The starting design is a 68-residue, four-helix minibinder modelled against a protein-tyrosine phosphatase from Negativicoccus succinicivorans.

Target sequence: MKVVFVCTGNTCRSPMAEAMWRYLMKDVTDDSHTVHSAGLAPAIGMPAAPLAVAELSRREIPFSGHTAKALTRDMLQNSDAVVVMTQSQRDLLRRSFGELEKKIQTLGEWSGLGGEIPDPFGGDASLYAQCASSIWEHLAAAKQRLYPEHGDTK

Starting design: MDRRVRRLLDRFLRRRGASAAFRRRVAEAYRRAPAGARRRLERILEESEDRPPTEEELLEVVALVYEQ

The two are predicted to dock like this:
Amino acid sequence: MKVVFVCTGNTCRSPMAEAMWRYLMKDVTDDSHTVHSAGLAPAIGMPAAPLAVAELSRREIPFSGHTAKALTRDMLQNSDAVVVMTQSQRDLLRRSFGELEKKIQTLGEWSGLGGEIPDPFGGDASLYAQCASSIWEHLAAAKQRLYPEHGDTK
Amino acid sequence: MDRRVRRLLDRFLRRRGASAAFRRRVAEAYRRAPAGARRRLERILEESEDRPPTEEELLEVVALVYEQ
């Protein structure tokens, strides 16, 4: 499954989701899978926010080399799933790419847990930790739903 | 595009970290937009002049790029 995680800046939520999904999927070896992330209004070329990097480091999740990039039509067309963080992001993309509506979902919809992942921008380490925990919980649920034979995660 | 609007738009996008390349895309989309969409954008820019914009405000402005 080819997945792209999308947020607004591509420096916080979607890089964390990308790193976490890559980590969770490391035991899935019987199928081809890829993960990327992008932004709707990216800080192109910038690294992930320091607090997002700190959260991944605390969790011992490998993460390096990220630079923010824009979501492209090719990414939308070539992905099996386009996973955004909020309903507003979903609605923006669905209005512009209506033919791709079914593959454009929030992380809440894609995981089955519902809810949204609020923007941690401008927040402190506690807010980033809450954001990271929420993304992790949604991704673990998504893996269990999509790959039930591999759903035992710690 | 009005000089004031250009300054407000640039400040708005910089406050959310948008790159120079992306800011140019938004400005270009603004110039091509219908008058109603331009007026809505201008209102958002004015309402956020003295603070960083919210994510919702940013998404309303950058939607012009994707609606082109």

All structures and outcomes are computed rather than measured, with each effect drawn from a comparison of predicted interfaces.

The binder rests mainly on helix 4. There, E55 forms a salt bridge with target R13 and hydrogen bonds with target T8 and Q89, despite lying near the like charge of target D119. Binder E56 hydrogen-bonds to target S88, while L58, L59, V62 and A63 cover a largely nonpolar patch around target L40, A41 and L92. Binder Y66 lies against target L40 and L92, hydrogen-bonds to the L40 backbone and uses its own backbone to bond to target S96.

From helix 1, binder R16 pairs with target D119 and leans on F121. Binder S19, in the following loop, meets target I44, and F22 in helix 2 sits against target A41 and P42.

## Design 1: positions 16, 18 and 67

Replacing R with H at position 16, A with P at 18 and E with A at 67 gives a large predicted loss against the starting design. The binder can no longer be placed with confidence, so its new contacts are unknown. Binder A18 and E67 only graze the target, which makes position 16 the main suspect: histidine is shorter than arginine and mostly neutral, a poor partner for target D119.

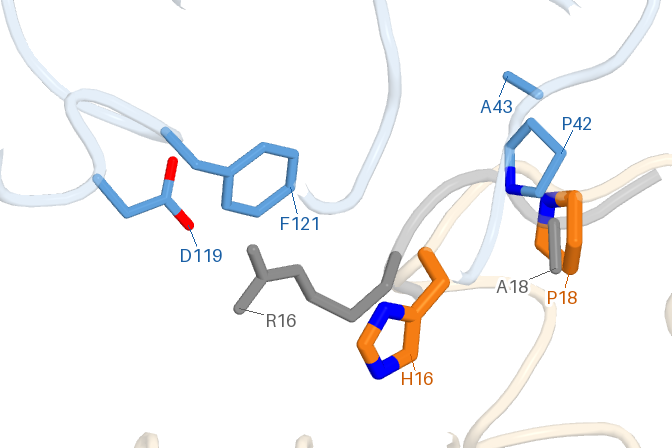
R to H at 16 and A to P at 18, laid onto the earlier pose near target P42, A43, D119 and F121, with old side chains gray, new ones orange and target residues blue. Here and below, any dashes link polar atoms that lie close in one sampled model; the discussion ignores those that don't recur across predictions.

## Design 2: position 16

With R to V at position 16 alone, the modelled interaction gets much weaker. Short, uncharged valine keeps neither the salt bridge to target D119 nor the contact with F121, and binder F22 also slips off target P42. This single replacement isolates the importance of R16, which probably lies in its reach and positive charge.

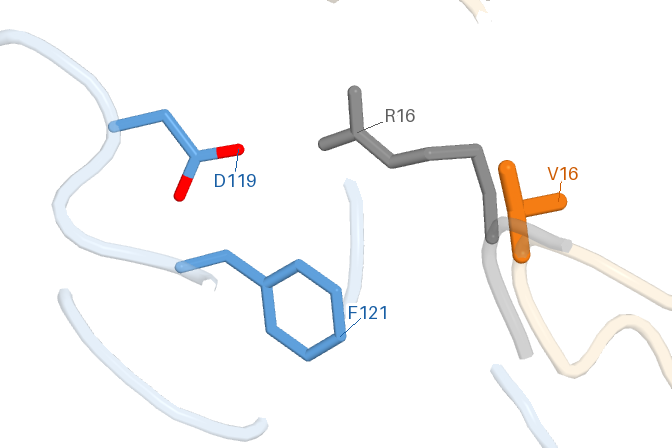
R to V at 16, with target D119 and F121.

## Design 3: positions 16, 55 and 56

The design with R to Y at position 16, E to G at 55 and E to R at 56 ranks far worse. No reliable pose emerges. The charges that pair with target D119 and R13 are both gone, the partner of target S88 reverses its charge, and glycine may loosen helix 4. Any of these could contribute.

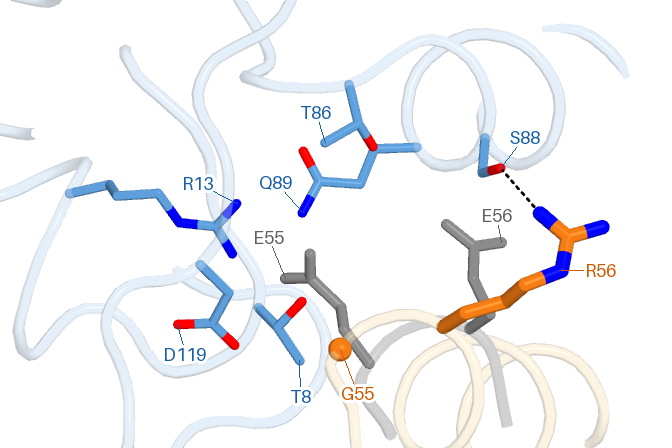
E to G at 55 and E to R at 56, with target T8, R13, S88, Q89 and D119.

## Design 4: positions 17, 58 and 66

Together, G to W at position 17, L to A at 58 and Y to L at 66 are predicted to weaken binding greatly. The tryptophan gains packing and a hydrogen bond at target A41, but alanine gives up most of the contact that L58 makes with target T8 and A41. Leucine at 66 still meets target L92 but has no hydroxyl for the L40 backbone. Binder R16 and F22 also lose packing, so the new contacts apparently cannot offset the losses.

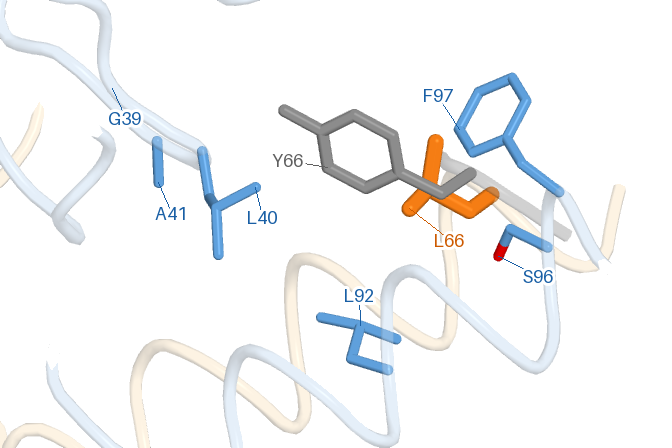
Y to L at 66, with target L40, L92, S96 and F97.

## Design 5: positions 21, 41 and 67

A to E at position 21, L to I at 41 and E to A at 67 bring a predicted gain. The longer side chain at 21, in helix 2, now reaches target I44. Binder position 41 stays away from the interface, and 67 remains at its fringe near target S96. The added packing is a plausible cause, although it is not isolated. All three replacements carry forward as the current lead.

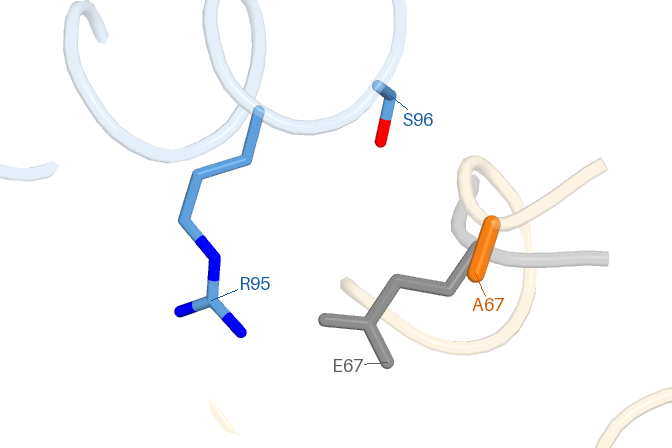
E to A at 67, with target R95 and S96.

## Design 6: positions 18, 56 and 59

With A to M at position 18, E to D at 56 and L to A at 59, the design ranks far below the current lead. Its placement on the target is uncertain. In the lead, binder L59 nestles among target L40, S88, Q89 and L92, so alanine would probably leave a hollow. The shorter aspartate may also struggle to reach target S88.

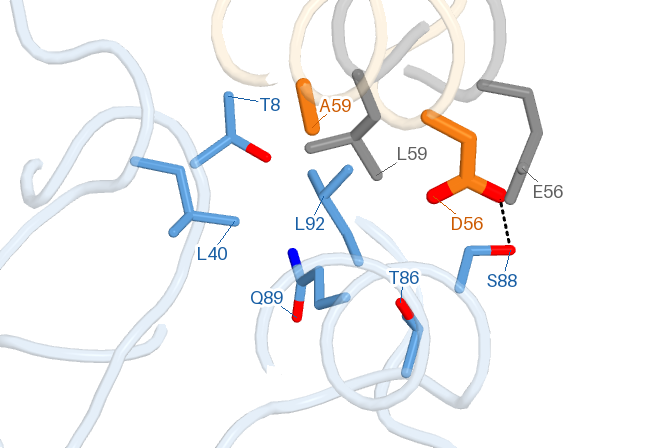
L to A at 59 and E to D at 56, with target L40, S88, Q89 and L92.

## Design 7: positions 19, 52 and 66

S to G at position 19, P to E at 52 and Y to E at 66 make the modelled interaction much weaker. Glycine keeps the lead's backbone hydrogen bond with target P42 but loses contact with I44, while binder E52 gains packing against target F121. Glutamate at 66 loses the tyrosine's hydrogen bonds and only skims target L92 and F97. A charge is probably ill suited to this nonpolar surface.

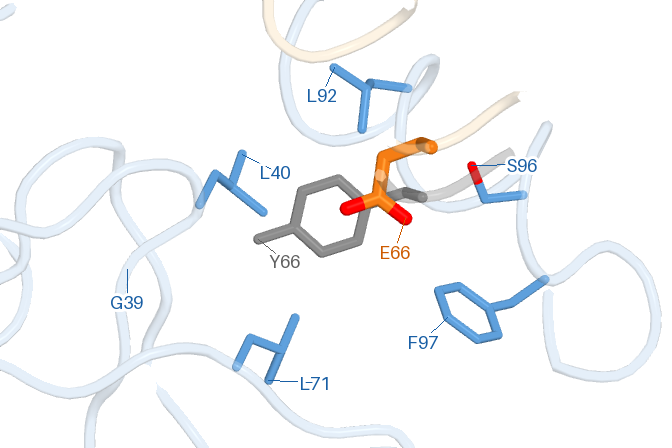
Y to E at 66, with target L40, L92, S96 and F97.

## Design 8: positions 19, 22 and 66

Combining S to A at position 19, F to L at 22 and Y to L at 66 produces a large predicted loss. Residue 19 loses its hold on target P42 and I44. Leucine at 22 reaches only target A41, whereas phenylalanine also covers L40 and P42. Leucine at 66 keeps target L40 and L92 but loses F97 and the hydrogen bonds. Nonpolar character alone may not substitute for the broad aromatic rings.

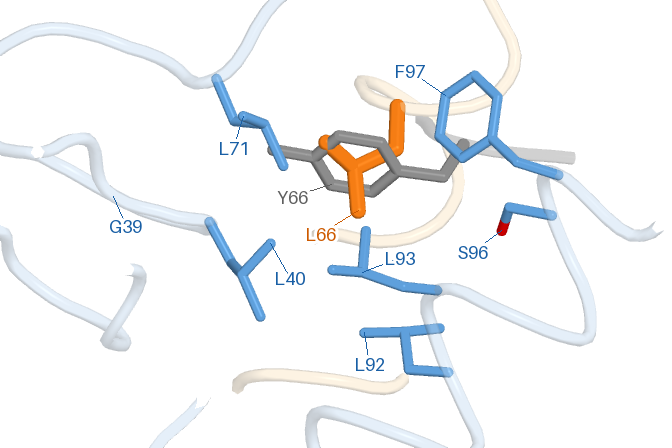
Y to L at 66, with target L40, L71, L92 and F97.

## Design 9: positions 16, 21 and 66

R to K at position 16, E to R at 21 and Y to H at 66 are predicted to weaken binding sharply. Without a dependable pose, the cause remains open. Lysine keeps the charge but lacks arginine's flat, forked end for meeting target D119 and F121. Histidine is smaller and more polar than tyrosine, and arginine at 21 may alter the contact with target I44.

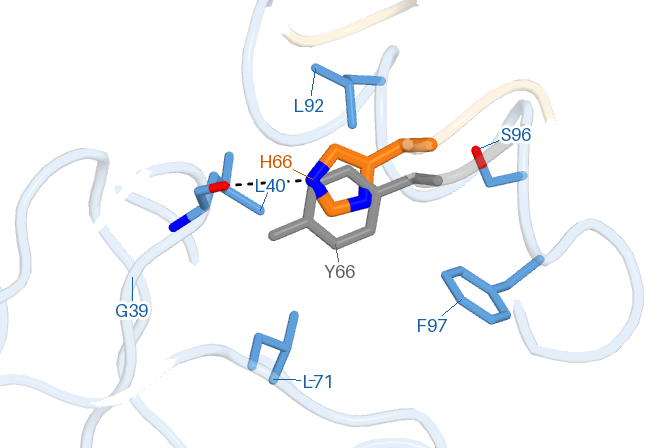
Y to H at 66, with target L40, L92, S96 and F97.

## Design 10: positions 15, 19 and 63

The design carrying R to K at position 15, S to A at 19 and A to L at 63 ranks much worse. Position 15 only brushes target F121 either way. Alanine at 19 lies against target A43 and I44, but the backbone hydrogen bond to target P42 disappears. Leucine at 63 keeps target L92 and adds R95. A shifted loop or crowding at 63 could be responsible, though these modest contact changes do not fully explain so large a drop.

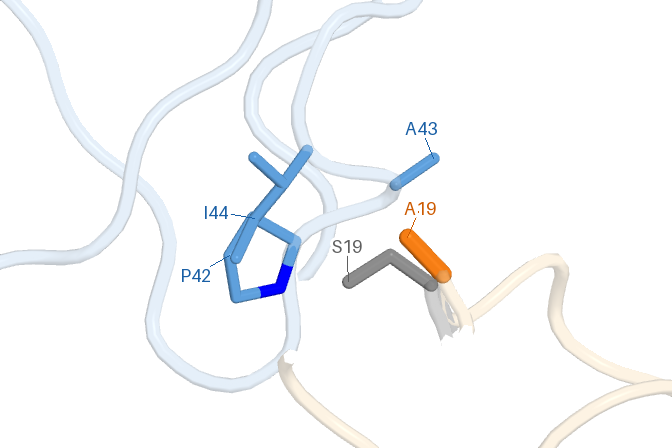
S to A at 19, with target P42, A43 and I44.

## Design 11: positions 55, 63 and 66

After E to N at position 55, A to Q at 63 and Y to D at 66, the modelled interaction is far weaker. The binder has no trustworthy placement. Neutral asparagine cannot form the salt bridge with target R13, and the other replacements put polar groups where the lead covers target L92. Both ends of the helix 4 contact probably suffer.

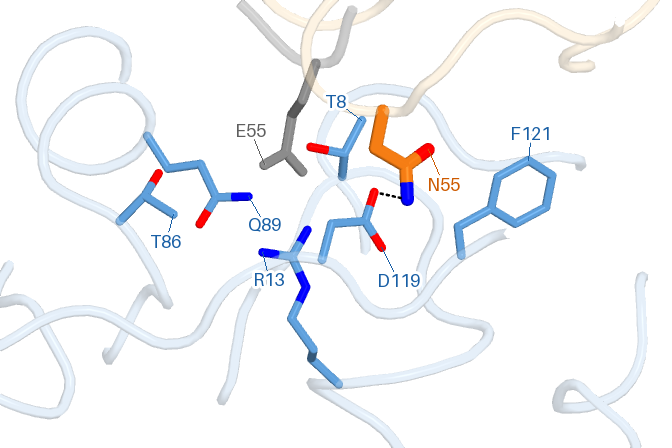
E to N at 55, with target T8, R13, Q89 and D119.

## Design 12: positions 18, 48 and 49

Together, A to V at position 18, S to T at 48 and E to R at 49 are predicted to strengthen binding. Valine settles against target A41, which alanine only grazes, and neighbouring binder S19 gains a hydrogen bond to the backbone of target P42. Positions 48 and 49 make no lasting target contact before or after. A better-seated loop is the likely explanation, though indirect effects remain possible. This design becomes the current lead.

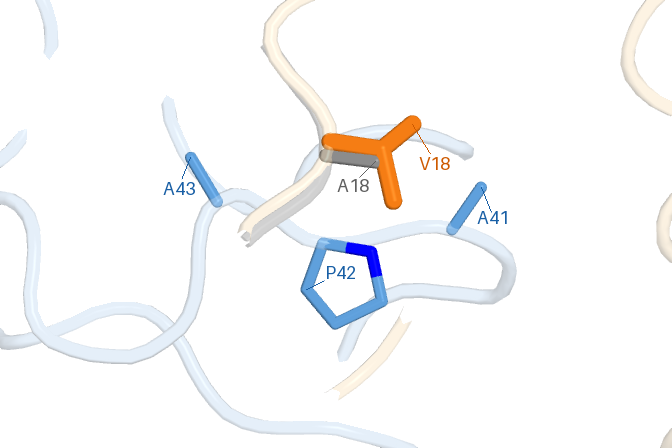
A to V at 18, with target A41, P42 and A43.

## Design 13: position 64

With L to V at position 64 alone, the design ranks better. Neither side chain at this helix 4 position has steady contact with the target, so the contacts do not explain the gain. One possibility is a subtle change in how the helix sits within the binder. The replacement joins the current lead.

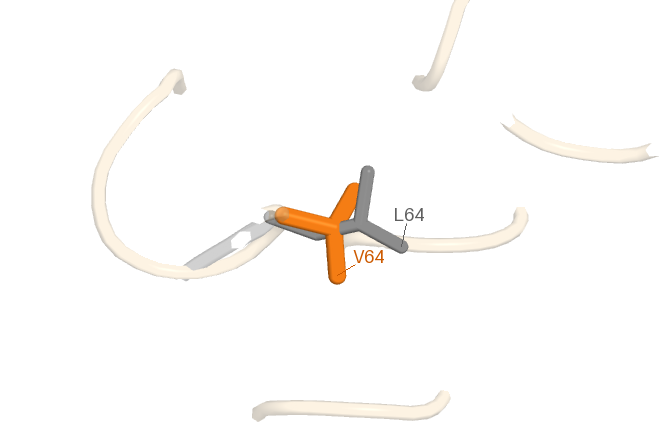
L to V at 64, with no target residue close enough to be drawn.

## Design 14: positions 19, 21 and 22

S to D at position 19, E to Q at 21 and F to Q at 22 lead to a large predicted loss. Aspartate keeps a hydrogen bond to the backbone of target I44 but loses those to P42, and residue 21 draws back from target I44. In the lead, binder F22 spans target L40, A41, P42, I44 and A70. Polar glutamine hardly engages this nonpolar patch, which probably accounts for part of the loss.

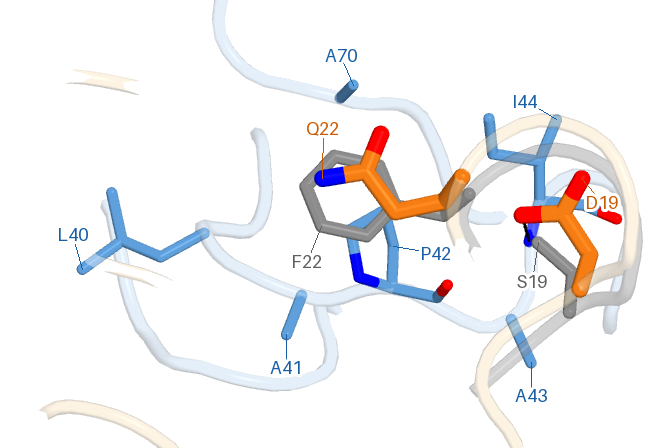
S to D at 19 and F to Q at 22, with target L40, A41, P42, A43, I44 and A70.

## Design 15: positions 16, 55 and 56

With R to L at position 16, E to D at 55 and E to Q at 56, the modelled interaction weakens greatly. The pose is too uncertain to assign contacts. Leucine, like valine earlier, cannot form a salt bridge with target D119, and aspartate may fall short of target R13. Because replacing R16 can be so costly alone, this design says little about the milder changes at 55 and 56.

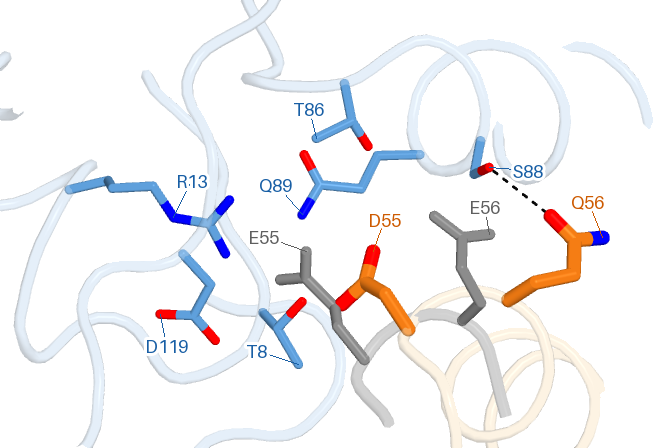
E to D at 55 and E to Q at 56, with target T8, R13, S88, Q89 and D119.

## Design 16: positions 56, 66 and 67

The combination of E to N at position 56, Y to N at 66 and A to Y at 67 ranks far worse. Asparagine at 56 preserves the hydrogen bond to target S88. Residue 66 leaves the interface, while the new tyrosine takes over its packing against target L40, L92 and F97 and its bond to the L40 backbone. The bond to target S96 is not recovered. Filling the same site from the next helical position may require an unfavourable shift of the helix.

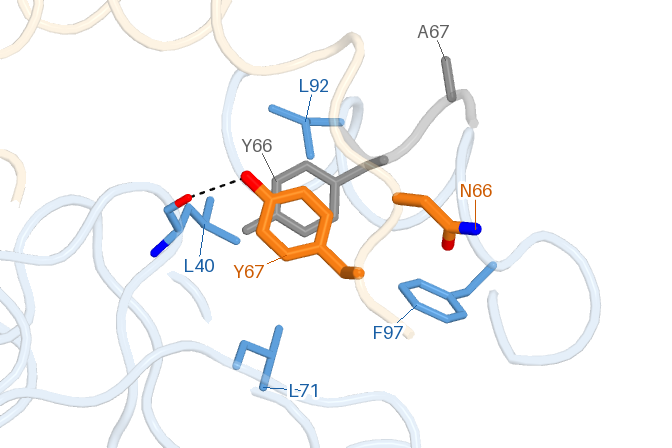
A to Y at 67 and Y to N at 66, with the old binder laid onto the new pose beside target L40, L71, L92 and F97.

## The resulting design and what the target wants

Design 13 is the best overall and ranks far better than the start. It carries A to V at position 18, A to E at 21, L to I at 41, S to T at 48, E to R at 49, L to V at 64 and E to A at 67.

Final design: MDRRVRRLLDRFLRRRGVSAEFRRRVAEAYRRAPAGARRRIERILEETRDRPPTEEELLEVVAVVYAQ

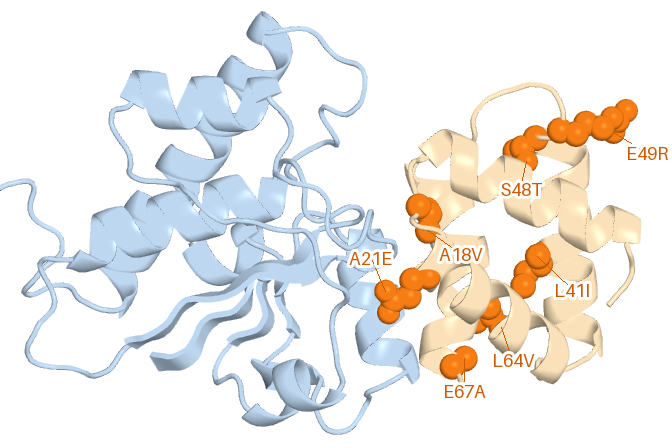
The whole final complex, with the target pale blue, the binder pale orange and side chains that differ from the start as orange spheres.

The predictions favor a binder that covers the target's nonpolar surface around L40 and L92 and places long, charged side chains beside it. Arginine at 16, paired with target D119, has the most direct support. Evidence from combined replacements points to glutamate at 55 for target R13, T8 and Q89, leucines at 58 and 59 to fill the centre, and phenylalanine at 22 across target L40 to I44. It also points to tyrosine specifically at 66, where it offers both a ring and a hydrogen bond to the backbone of target L40.

At the rim, the predictions favor serine at 19 for bonding to the target backbone, with valine at 18 and glutamate at 21 adding contact with target A41 and I44. Valine at 64 is favored without a steady contact of its own. The changes to avoid, on this computed evidence, are removing the charges at 16 and 55, shrinking the central leucines, and trading the rings at 22 and 66 for smaller or more polar side chains.